# A nanobody against a lipoyl-binding domain-containing protein

A surface that mixes aromatic rings, carboxylates and exposed backbone poses a chemical problem: a binder must cover the nonpolar patches without stranding the polar groups beside them. Here that surface belonged to a lipoyl-binding domain-containing protein from Polycladospora coralii, possibly a single domain of it. All structures and effects below were predicted, and none was confirmed by experiment.

Target sequence: MIVRINRIKNSNSRGTIVEVASDYGTIEATWMGEVPDLQKLYDVEFDIPIKLRWGNEIKKSNHNSYSIYSFSESTCLIGKIVSSDRVDNCTLFKIGNSNVLLETIGEVYEAGSMIEVTTPEVLLYNTHV

Starting nanobody: QVQLQESGGGLVQPGGSLTLSCAASGYTFDDLLIGWFRQAPGKENEGVAAIPASSGSTTYADSVKGRFTISRDNAKDTVYLRMNSLKPEDTAIYYCASVILGEESYNGFDYWGQGTQVTVSS

Structure prediction before any mutation:
Amino acid sequence: MIVRINRIKNSNSRGTIVEVASDYGTIEATWMGEVPDLQKLYDVEFDIPIKLRWGNEIKKSNHNSYSIYSFSESTCLIGKIVSSDRVDNCTLFKIGNSNVLLETIGEVYEAGSMIEVTTPEVLLYNTHV
Amino acid sequence: QVQLQESGGGLVQPGGSLTLSCAASGYTFDDLLIGWFRQAPGKENEGVAAIPASSGSTTYADSVKGRFTISRDNAKDTVYLRMNSLKPEDTAIYYCASVILGEESYNGFDYWGQGTQVTVSS
């Protein structure tokens, strides 16, 4: 996903806290590795470092567009289920053309469903593309 | 342009309840994320609760979880904050704010109401 660095805040134990803007909204996230430059565009990969429970952190969404936002200490990602694997408890989730691999617990929703994913932290990795 | 109007503030005793309302206009309600913020005297503004116009993902600050409930009435383009078990530390000016979902923002929420005072005192 292409993001622009709007703000560089403080650091946490994992990396640098940043505010990033994308075509789907603006979030606060943890930037992994070298501190990015303000107002620069990066291609990033998203990681959610927690296990997500169907019916809790993951809910069906009535919103039919891709969206990301942060509020307080939480981030919400609205996107579509691409596929799920019950054996390894992984779900491929997309926001636009960008895929995010989710580690999940519980009963899977149908592929093609719009879902809302709530997490206290999102990690960003520069793909260096 | 998004316009927000708060109401329902007032004076209440500790342990009491109060419901705030935020009426939205000037934009498609279903595309808004609406949140409540508060600012106590001498403190920074803090997020309290937020709800997208879509169902599901309400968000709360840890300090209000289990006591406050955010809800919406899409027929009235209105968001509510029901505050139960109020404490003196809940005393603040409460602001309704919004951002358009799926749009880029700068510094979080772009549209703000004028605020409503909540005072919790014996």
């Amino acid at each position: 996903m292409i993001v622009r660095i709007n703000r560089i805040k403080n650091s946490n134990s994992r990396g640098t806290i940043v505010e990033v803007a994308s075509d789907y909204g603006t979030i606060e996230a943890t930037w992994m590795g070298e501190v990015p430059d303000l107002q620069k565009l990066y291609d990033v990969e998203f990681d959610i470092p927690i296990k997500l429970r169907w019916g809790n952190e993951i809910k069906k969404s009535n919103h039919n567009s891709y969206s990301i936002y942060s509020f307080s200490e939480s981030t919400c990602l609205i996107g579509k289920i691409v596929s799920s694997d019950r054996v390894d408890n992984c779900t491929l989730f997309k926001i636009g053309n960008s895929n995010v691999l989710l580690e999940t617990i519980g009963e899977v929703y149908e592929a093609g469903s719009m879902i809302e994913v709530t997490t206290p932290e999102v990690l960003l990795y520069n793909t260096h593309v | 342009q998004v316009q927000l109007q708060e109401s329902g503030g007032g004076l209440v005793q500790p342990g009491g309840s109060l419901t705030l309302s935020c009426a939205a206009s000037g934009y498609t309600f279903d595309d808004l994320l609406i949140g409540w913020f508060r600012q106590a005297p001498g403190k920074e503004n803090e997020g309290v609760a937020a709800i997208p116009a879509s169902s599901g993902s309400t968000t709360y600050a840890d300090s209000v979880k289990g006591r406050f409930t955010i809800s919406r009435d899409n027929a009235k383009d209105t968001v509510y904050l029901r505050m139960n078990s109020l404490k003196p530390e809940d005393t603040a000016i409460y602001y309704c704010a919004s951002v358009i979902l799926g749009e880029e923002s700068y510094n979080g929420f772009d549209y703000w109401g004028q605020g409503t005072q909540v005072t919790v005192s014996s």

Residues are numbered sequentially along each chain, not by an antibody scheme. Every swap was made in the nanobody, and each mutant was compared with the baseline, the best design up to that point.

## CDR1 and CDR3 across the target's strands

Gly102Asp with Ser105Pro, both in CDR3, sent computed binding sharply down. Gly102 had lain lightly against target Tyr66, Ser67 and their neighbours, while the Ser105 backbone hydrogen-bonded to target Thr26. The mutant had no reliable pose. Aspartate adds bulk and charge, and proline lacks a backbone NH, so either could have been responsible.

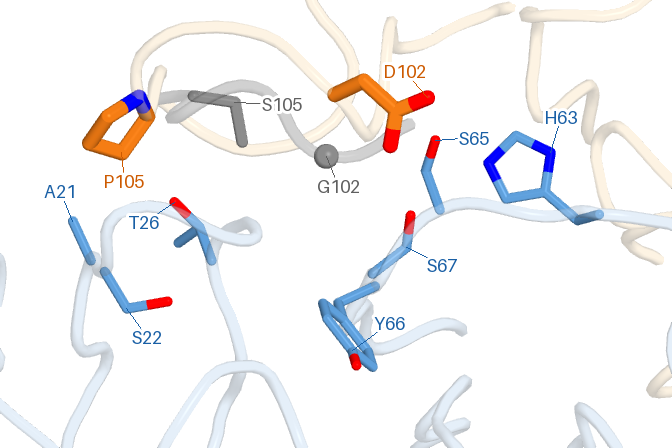
Gly102Asp and Ser105Pro laid onto the baseline pose near target Thr26 and Ser67, with old side chains gray, new ones orange and target residues blue. Dashes in these pictures mark polar contacts in a single prediction; the description keeps to bonds found in a majority of the models.

Leu33Glu in CDR1 with Leu101Phe in CDR3 made the nanobody far less likely to bind, by the model. Both leucines had rested against target Tyr69, and Leu101 also against target His63. No dependable pose emerged; a buried charge or an oversized ring might each have spoiled this patch.

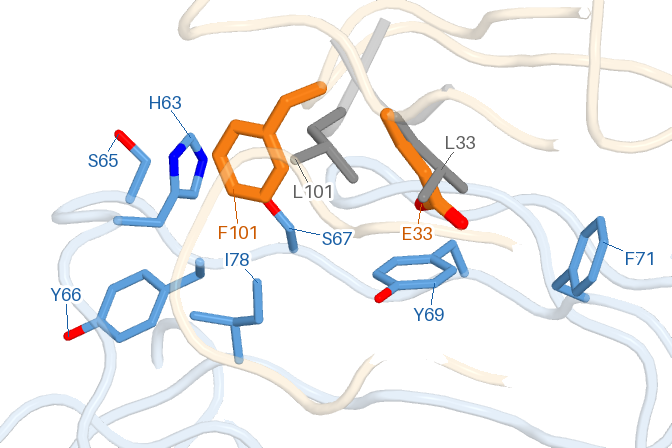
Leu33Glu and Leu101Phe laid onto the baseline pose near target His63 and Tyr69.

With Gly35Gln in CDR1 and Gly108Tyr in CDR3, computed binding fell steeply. The glycines had only grazed target Phe71 and Glu19, respectively. The mutant could not be placed with confidence, and the two added side chains could not be judged separately.

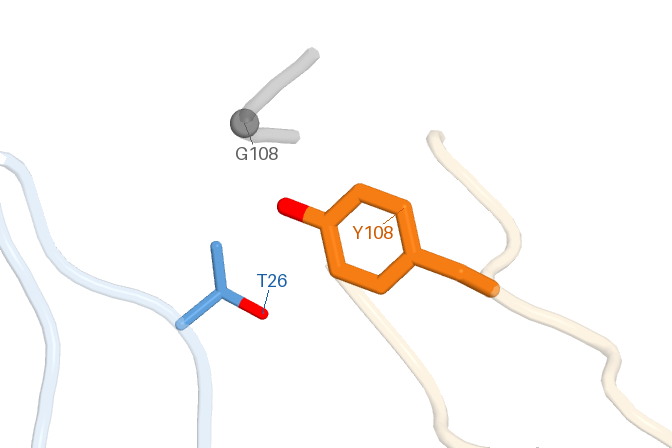
Gly108Tyr laid onto the baseline pose beside target Thr26.

Glu103Gln in CDR3 left computed binding about level. A faint contact with target Gly25 became a hydrogen bond between backbones, and Tyr106 gained contacts with target Arg4 and Asn6. However, Asn107 lost its bond to target Arg7, so gains and losses may have cancelled.

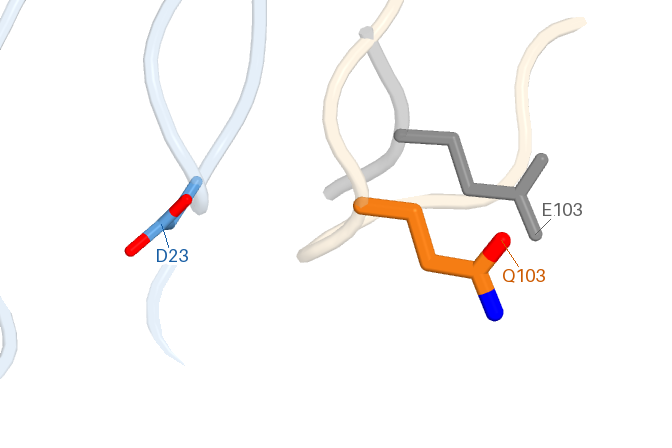
Glu103Gln near target Asp23.

Gly35His alone drove computed binding far down. Glycine's light touch on target Phe71 gave way to a complex with no trustworthy pose. Both mutants with a side chain here had fared badly, suggesting little spare room.

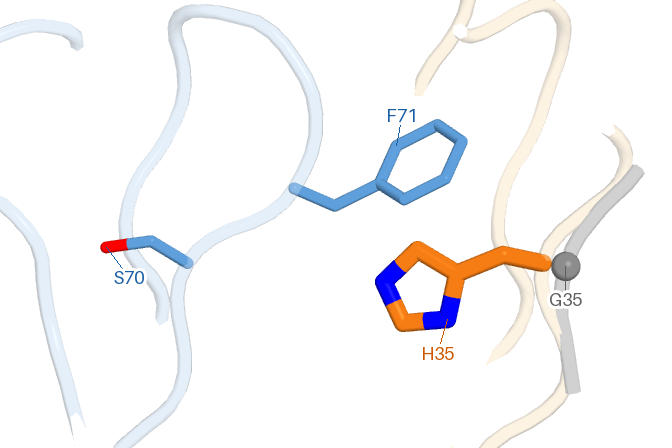
Gly35His laid onto the baseline pose near target Ser70 and Phe71.

## Around Tyr69 and the neighbouring backbone

Pro52Ile in CDR2 raised computed binding greatly. Proline had scarcely reached target Tyr69, whereas isoleucine packed against it. The branched hydrocarbon probably completed the nonpolar cover begun by Leu33 and Leu101. This mutant became the baseline.

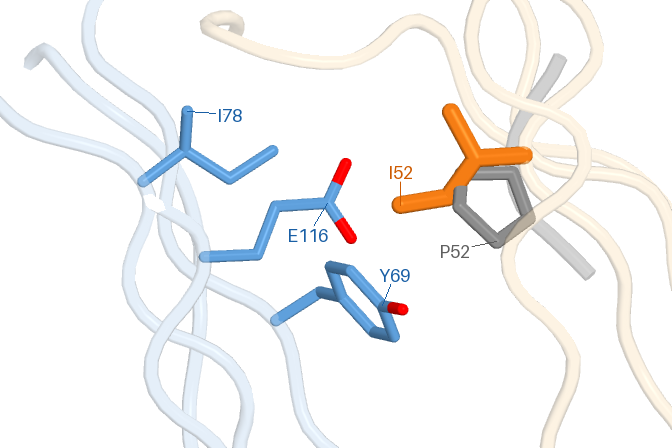
Pro52Ile among target Tyr69, Ile78 and Glu116.

Glu103Gln, repeated on this baseline, again made no appreciable difference to computed binding. The backbone bond to target Gly25 reappeared, and Ser105 gained a hydrogen bond to target Thr26. Neither translated into a gain, and the swap was not kept.

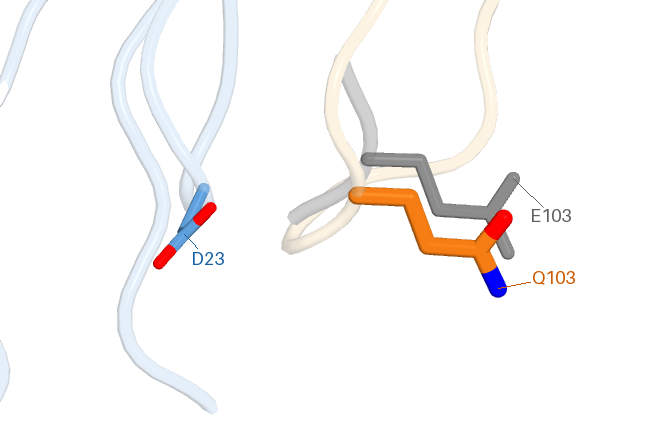
Glu103Gln beside target Asp23 in the Ile52 background.

The Gly102Glu mutant was much less likely to bind, by the model. In the baseline, the glycine backbone hydrogen-bonded to target Ser67; glutamate merely brushed that residue and target Ser65. Together with the earlier aspartate mutant, this suggested that an acidic side chain obstructed the loop's close approach.

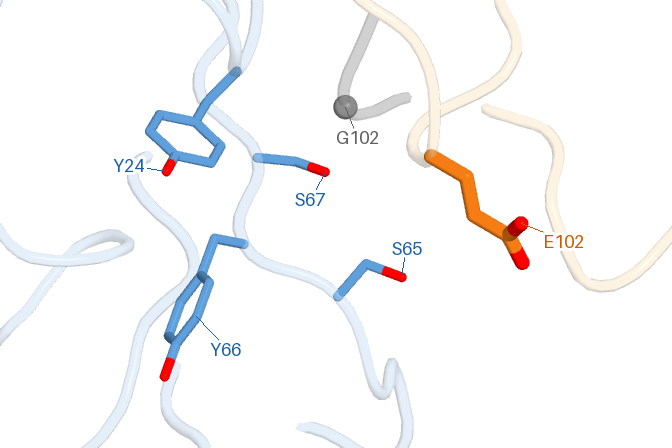
Gly102Glu near target Ser65, Tyr66 and Ser67.

Leu33Asn brought a large drop in computed binding. Leucine had packed against target Tyr69, and with asparagine no reliable pose remained. The two are similar in size, so the ring apparently needed a nonpolar partner, as the earlier glutamate mutant had also hinted.

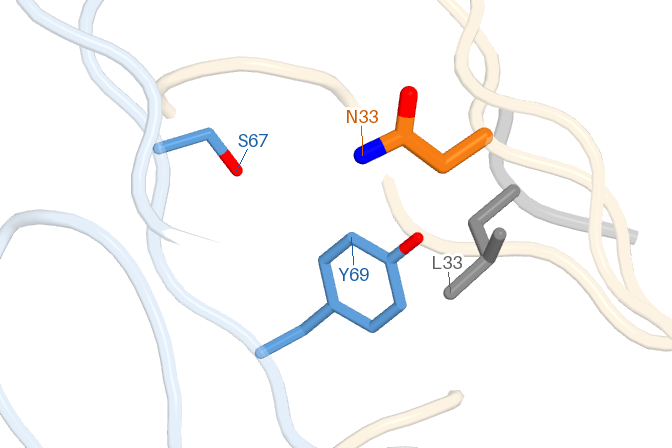
Leu33Asn near target Ser67 and Tyr69.

## The CDR3 tip and the Glu116 edge

Computed binding went up with Glu104Phe in CDR3. Glutamate's initial salt bridge to target Arg4 was already absent from the baseline, leaving only a slight contact with target Ser22. Phenylalanine packed against target Ala21, and backbone hydrogen bonds formed from positions 104 and 103 to target Asp23 and Gly25, respectively. The ring probably helped seat the loop, and the mutant became the baseline.

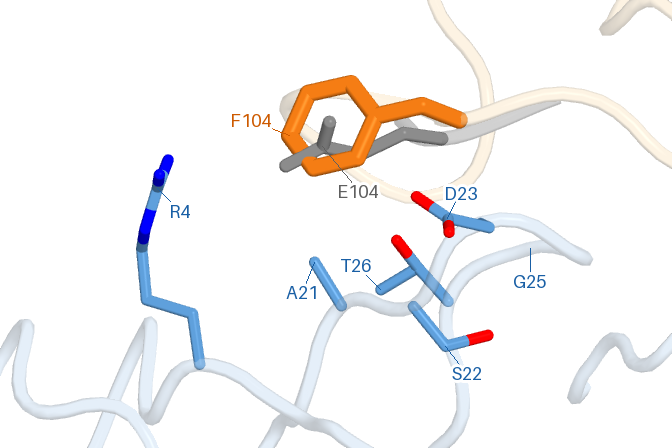
Glu104Phe near target Arg4, Ala21, Ser22 and Asp23.

Ser55Leu in CDR2, paired with Glu103Thr, lowered computed binding. Leucine traded a hydrogen bond to target Glu116 for packing against target Asn62 and His63, while threonine kept the backbone bond to target Gly25. Ser54 also lost its bond to target His63, and Phe104 its bond to target Asp23. With both loops disturbed, neither swap could be singled out.

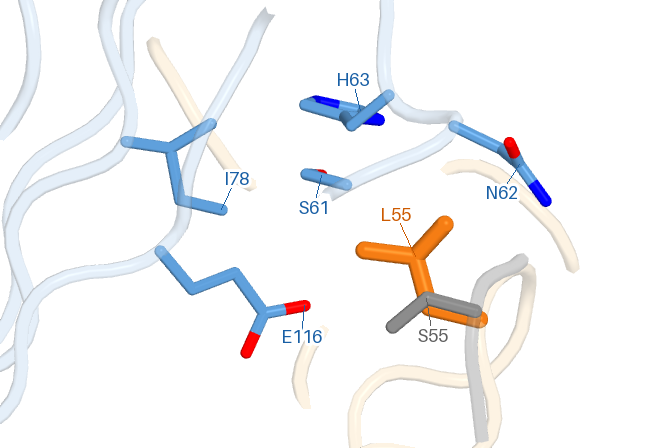
Ser55Leu near target Asn62, His63 and Glu116.

Ser57Glu in CDR2 made binding less likely, by the model. A hydroxyl that had hydrogen-bonded to target Glu116 was replaced by a carboxylate close to it, and Ser55 lost its own bond to that residue. Repulsion between like charges was the probable cause.

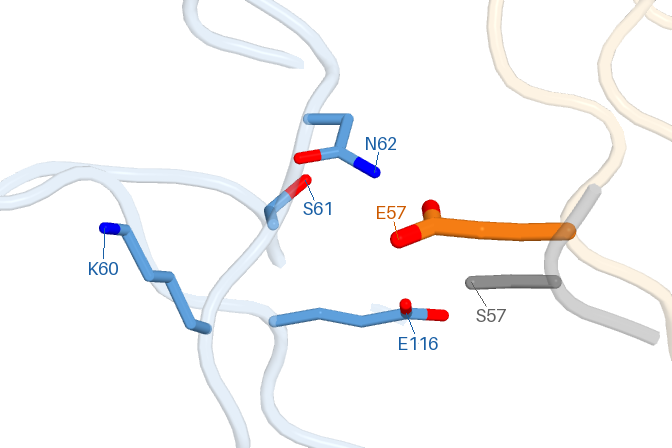
Ser57Glu beside target Lys60 and Glu116.

After Asn107Ser in CDR3, computed binding held steady. Asparagine had only skimmed target Glu19, and serine did the same while also grazing target Thr26. Neither seemed to contribute much, and asparagine stayed.

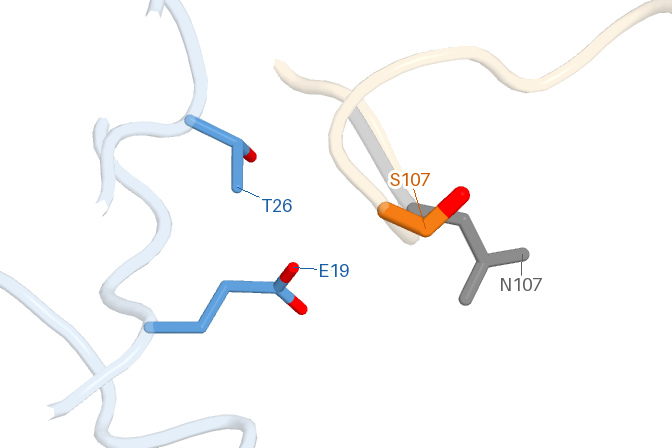
Asn107Ser near target Glu19 and Thr26.

## The Thr26 patch and the CDR2 serines

Glu103Gln combined with Gly108Leu pushed computed binding up. Glutamine preserved the backbone bond to target Gly25. Where glycine had hardly met target Thr26, leucine packed against target Glu19, Thr26 and Ile27 and made a backbone hydrogen bond to Glu19. Ser105 also gained bonds to target Thr26. Since Glu103Gln had been neutral in earlier baselines, leucine was the likelier contributor, although it was not tested alone. Both swaps entered the baseline.

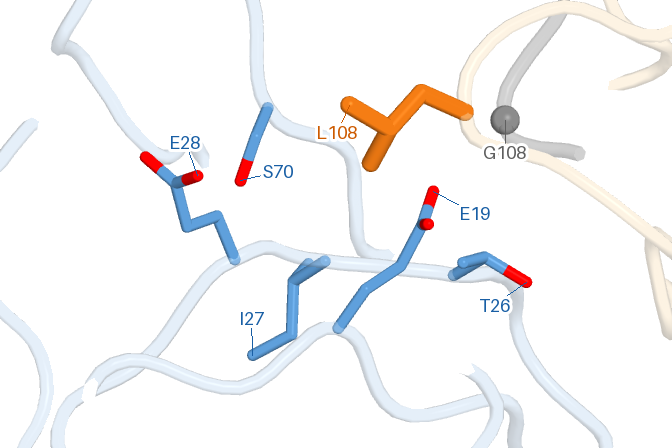
Gly108Leu against target Glu19, Thr26 and Ile27.

The Leu108Phe mutant was about as likely to bind as the baseline, by the model. The ring extended the packing to target Glu28 and Ser70 but gave up the backbone bond to target Glu19, perhaps an even exchange. Leucine was retained.

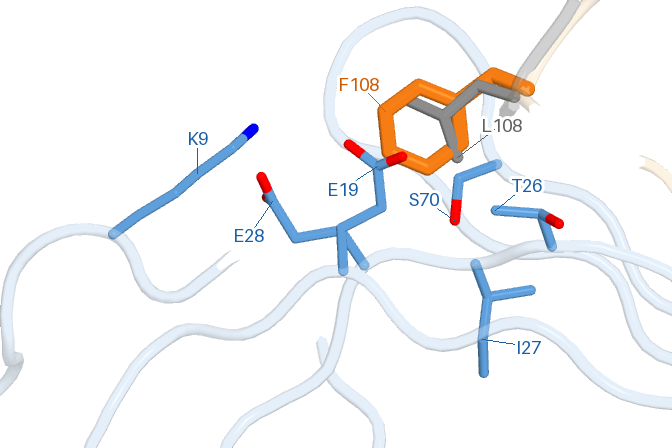
Leu108Phe near target Glu19, Thr26, Ile27, Glu28 and Ser70.

Ser55Gly had little effect on computed binding and was not adopted. Glycine lost the hydrogen bond to target Glu116 and most of the contact with target Asn62. Elsewhere, Ile52 gained packing against target His63 and Ser105 lost a bond to the backbone of target Thr26. The Ser55 bond thus appeared dispensable, so its loss alone was unlikely to explain the earlier Ser55Leu double mutant.

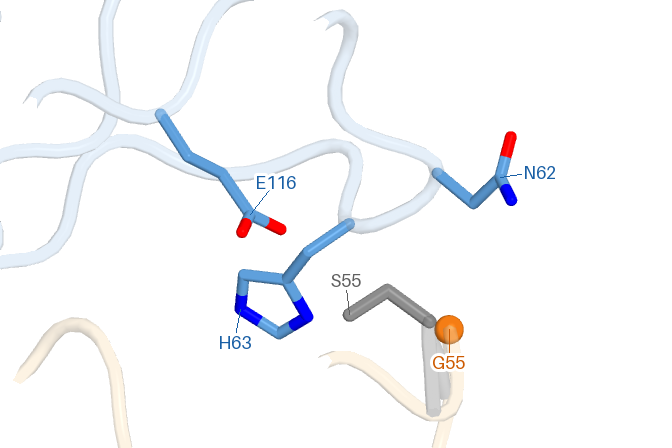
Ser55Gly near target Asn62, His63 and Glu116.

Leu108Tyr left computed binding essentially unchanged, so leucine stayed. Tyrosine packed as phenylalanine had, likewise without the backbone bond to target Glu19, and added a hydrogen bond to target Lys9. Its tolerance here pointed toward Gly35Gln as the trouble in their earlier pairing, though the backgrounds differed.

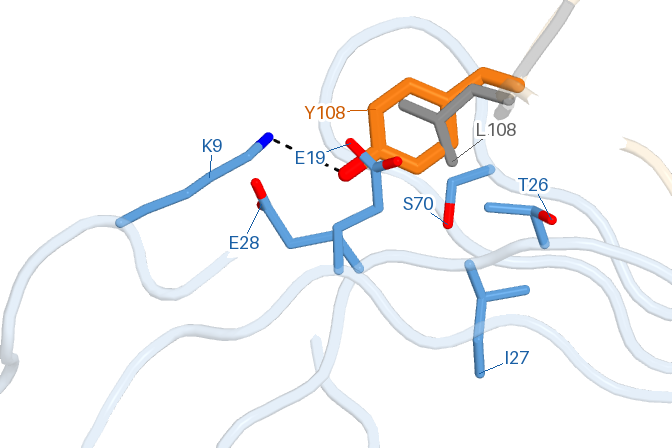
Leu108Tyr near target Lys9, Glu19, Thr26 and Glu28.

With Ser57Asn, computed binding neither rose nor fell appreciably, and serine was kept. Asparagine maintained the hydrogen bond to target Glu116 and added some packing against it. A larger neutral side chain therefore fitted, supporting charge as the explanation for Ser57Glu.

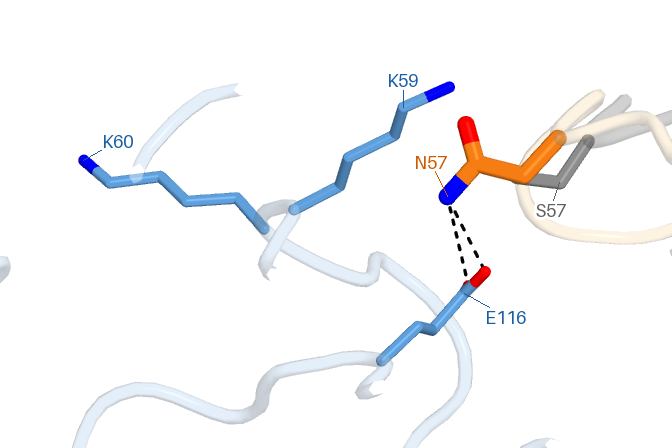
Ser57Asn near target Lys59, Lys60 and Glu116.

## The interface as a whole

The best design carried Pro52Ile, Glu103Gln, Glu104Phe and Gly108Leu. Its interface was predicted with confidence, and it was far more likely to bind than the starting nanobody, by the model.

Final nanobody: QVQLQESGGGLVQPGGSLTLSCAASGYTFDDLLIGWFRQAPGKENEGVAAIIASSGSTTYADSVKGRFTISRDNAKDTVYLRMNSLKPEDTAIYYCASVILGQFSYNLFDYWGQGTQVTVSS

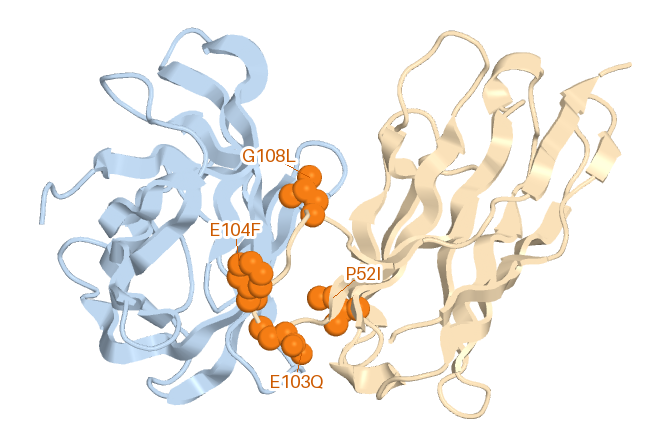
The final complex, with the target pale blue, the nanobody pale orange and the side chains that differ from the start as orange spheres.

The predictions favored nonpolar cover for the target's aromatic residues. Nanobody Leu33, Ile52 and Leu101 surrounded target Tyr69, while Phe37, Ala50, Thr59 and Phe109, none of them varied, met target Phe71. In CDR3, the model favored phenylalanine at 104 against target Ala21 and a sizeable side chain at 108 over target Thr26 and Ile27, where leucine, phenylalanine and tyrosine served about equally.

Around this packing, the favored design kept glycine at 35 and 102, hydrogen bonds from CDR3 to target Asp23, Gly25, Thr26 and Ser67, and a neutral donor, serine or asparagine, at 57 facing target Glu116. Positions 55, 103 and 107 tolerated modest changes. The predictions argued against a polar residue at 33, bulk at 35, and an acidic side chain at 57 or 102.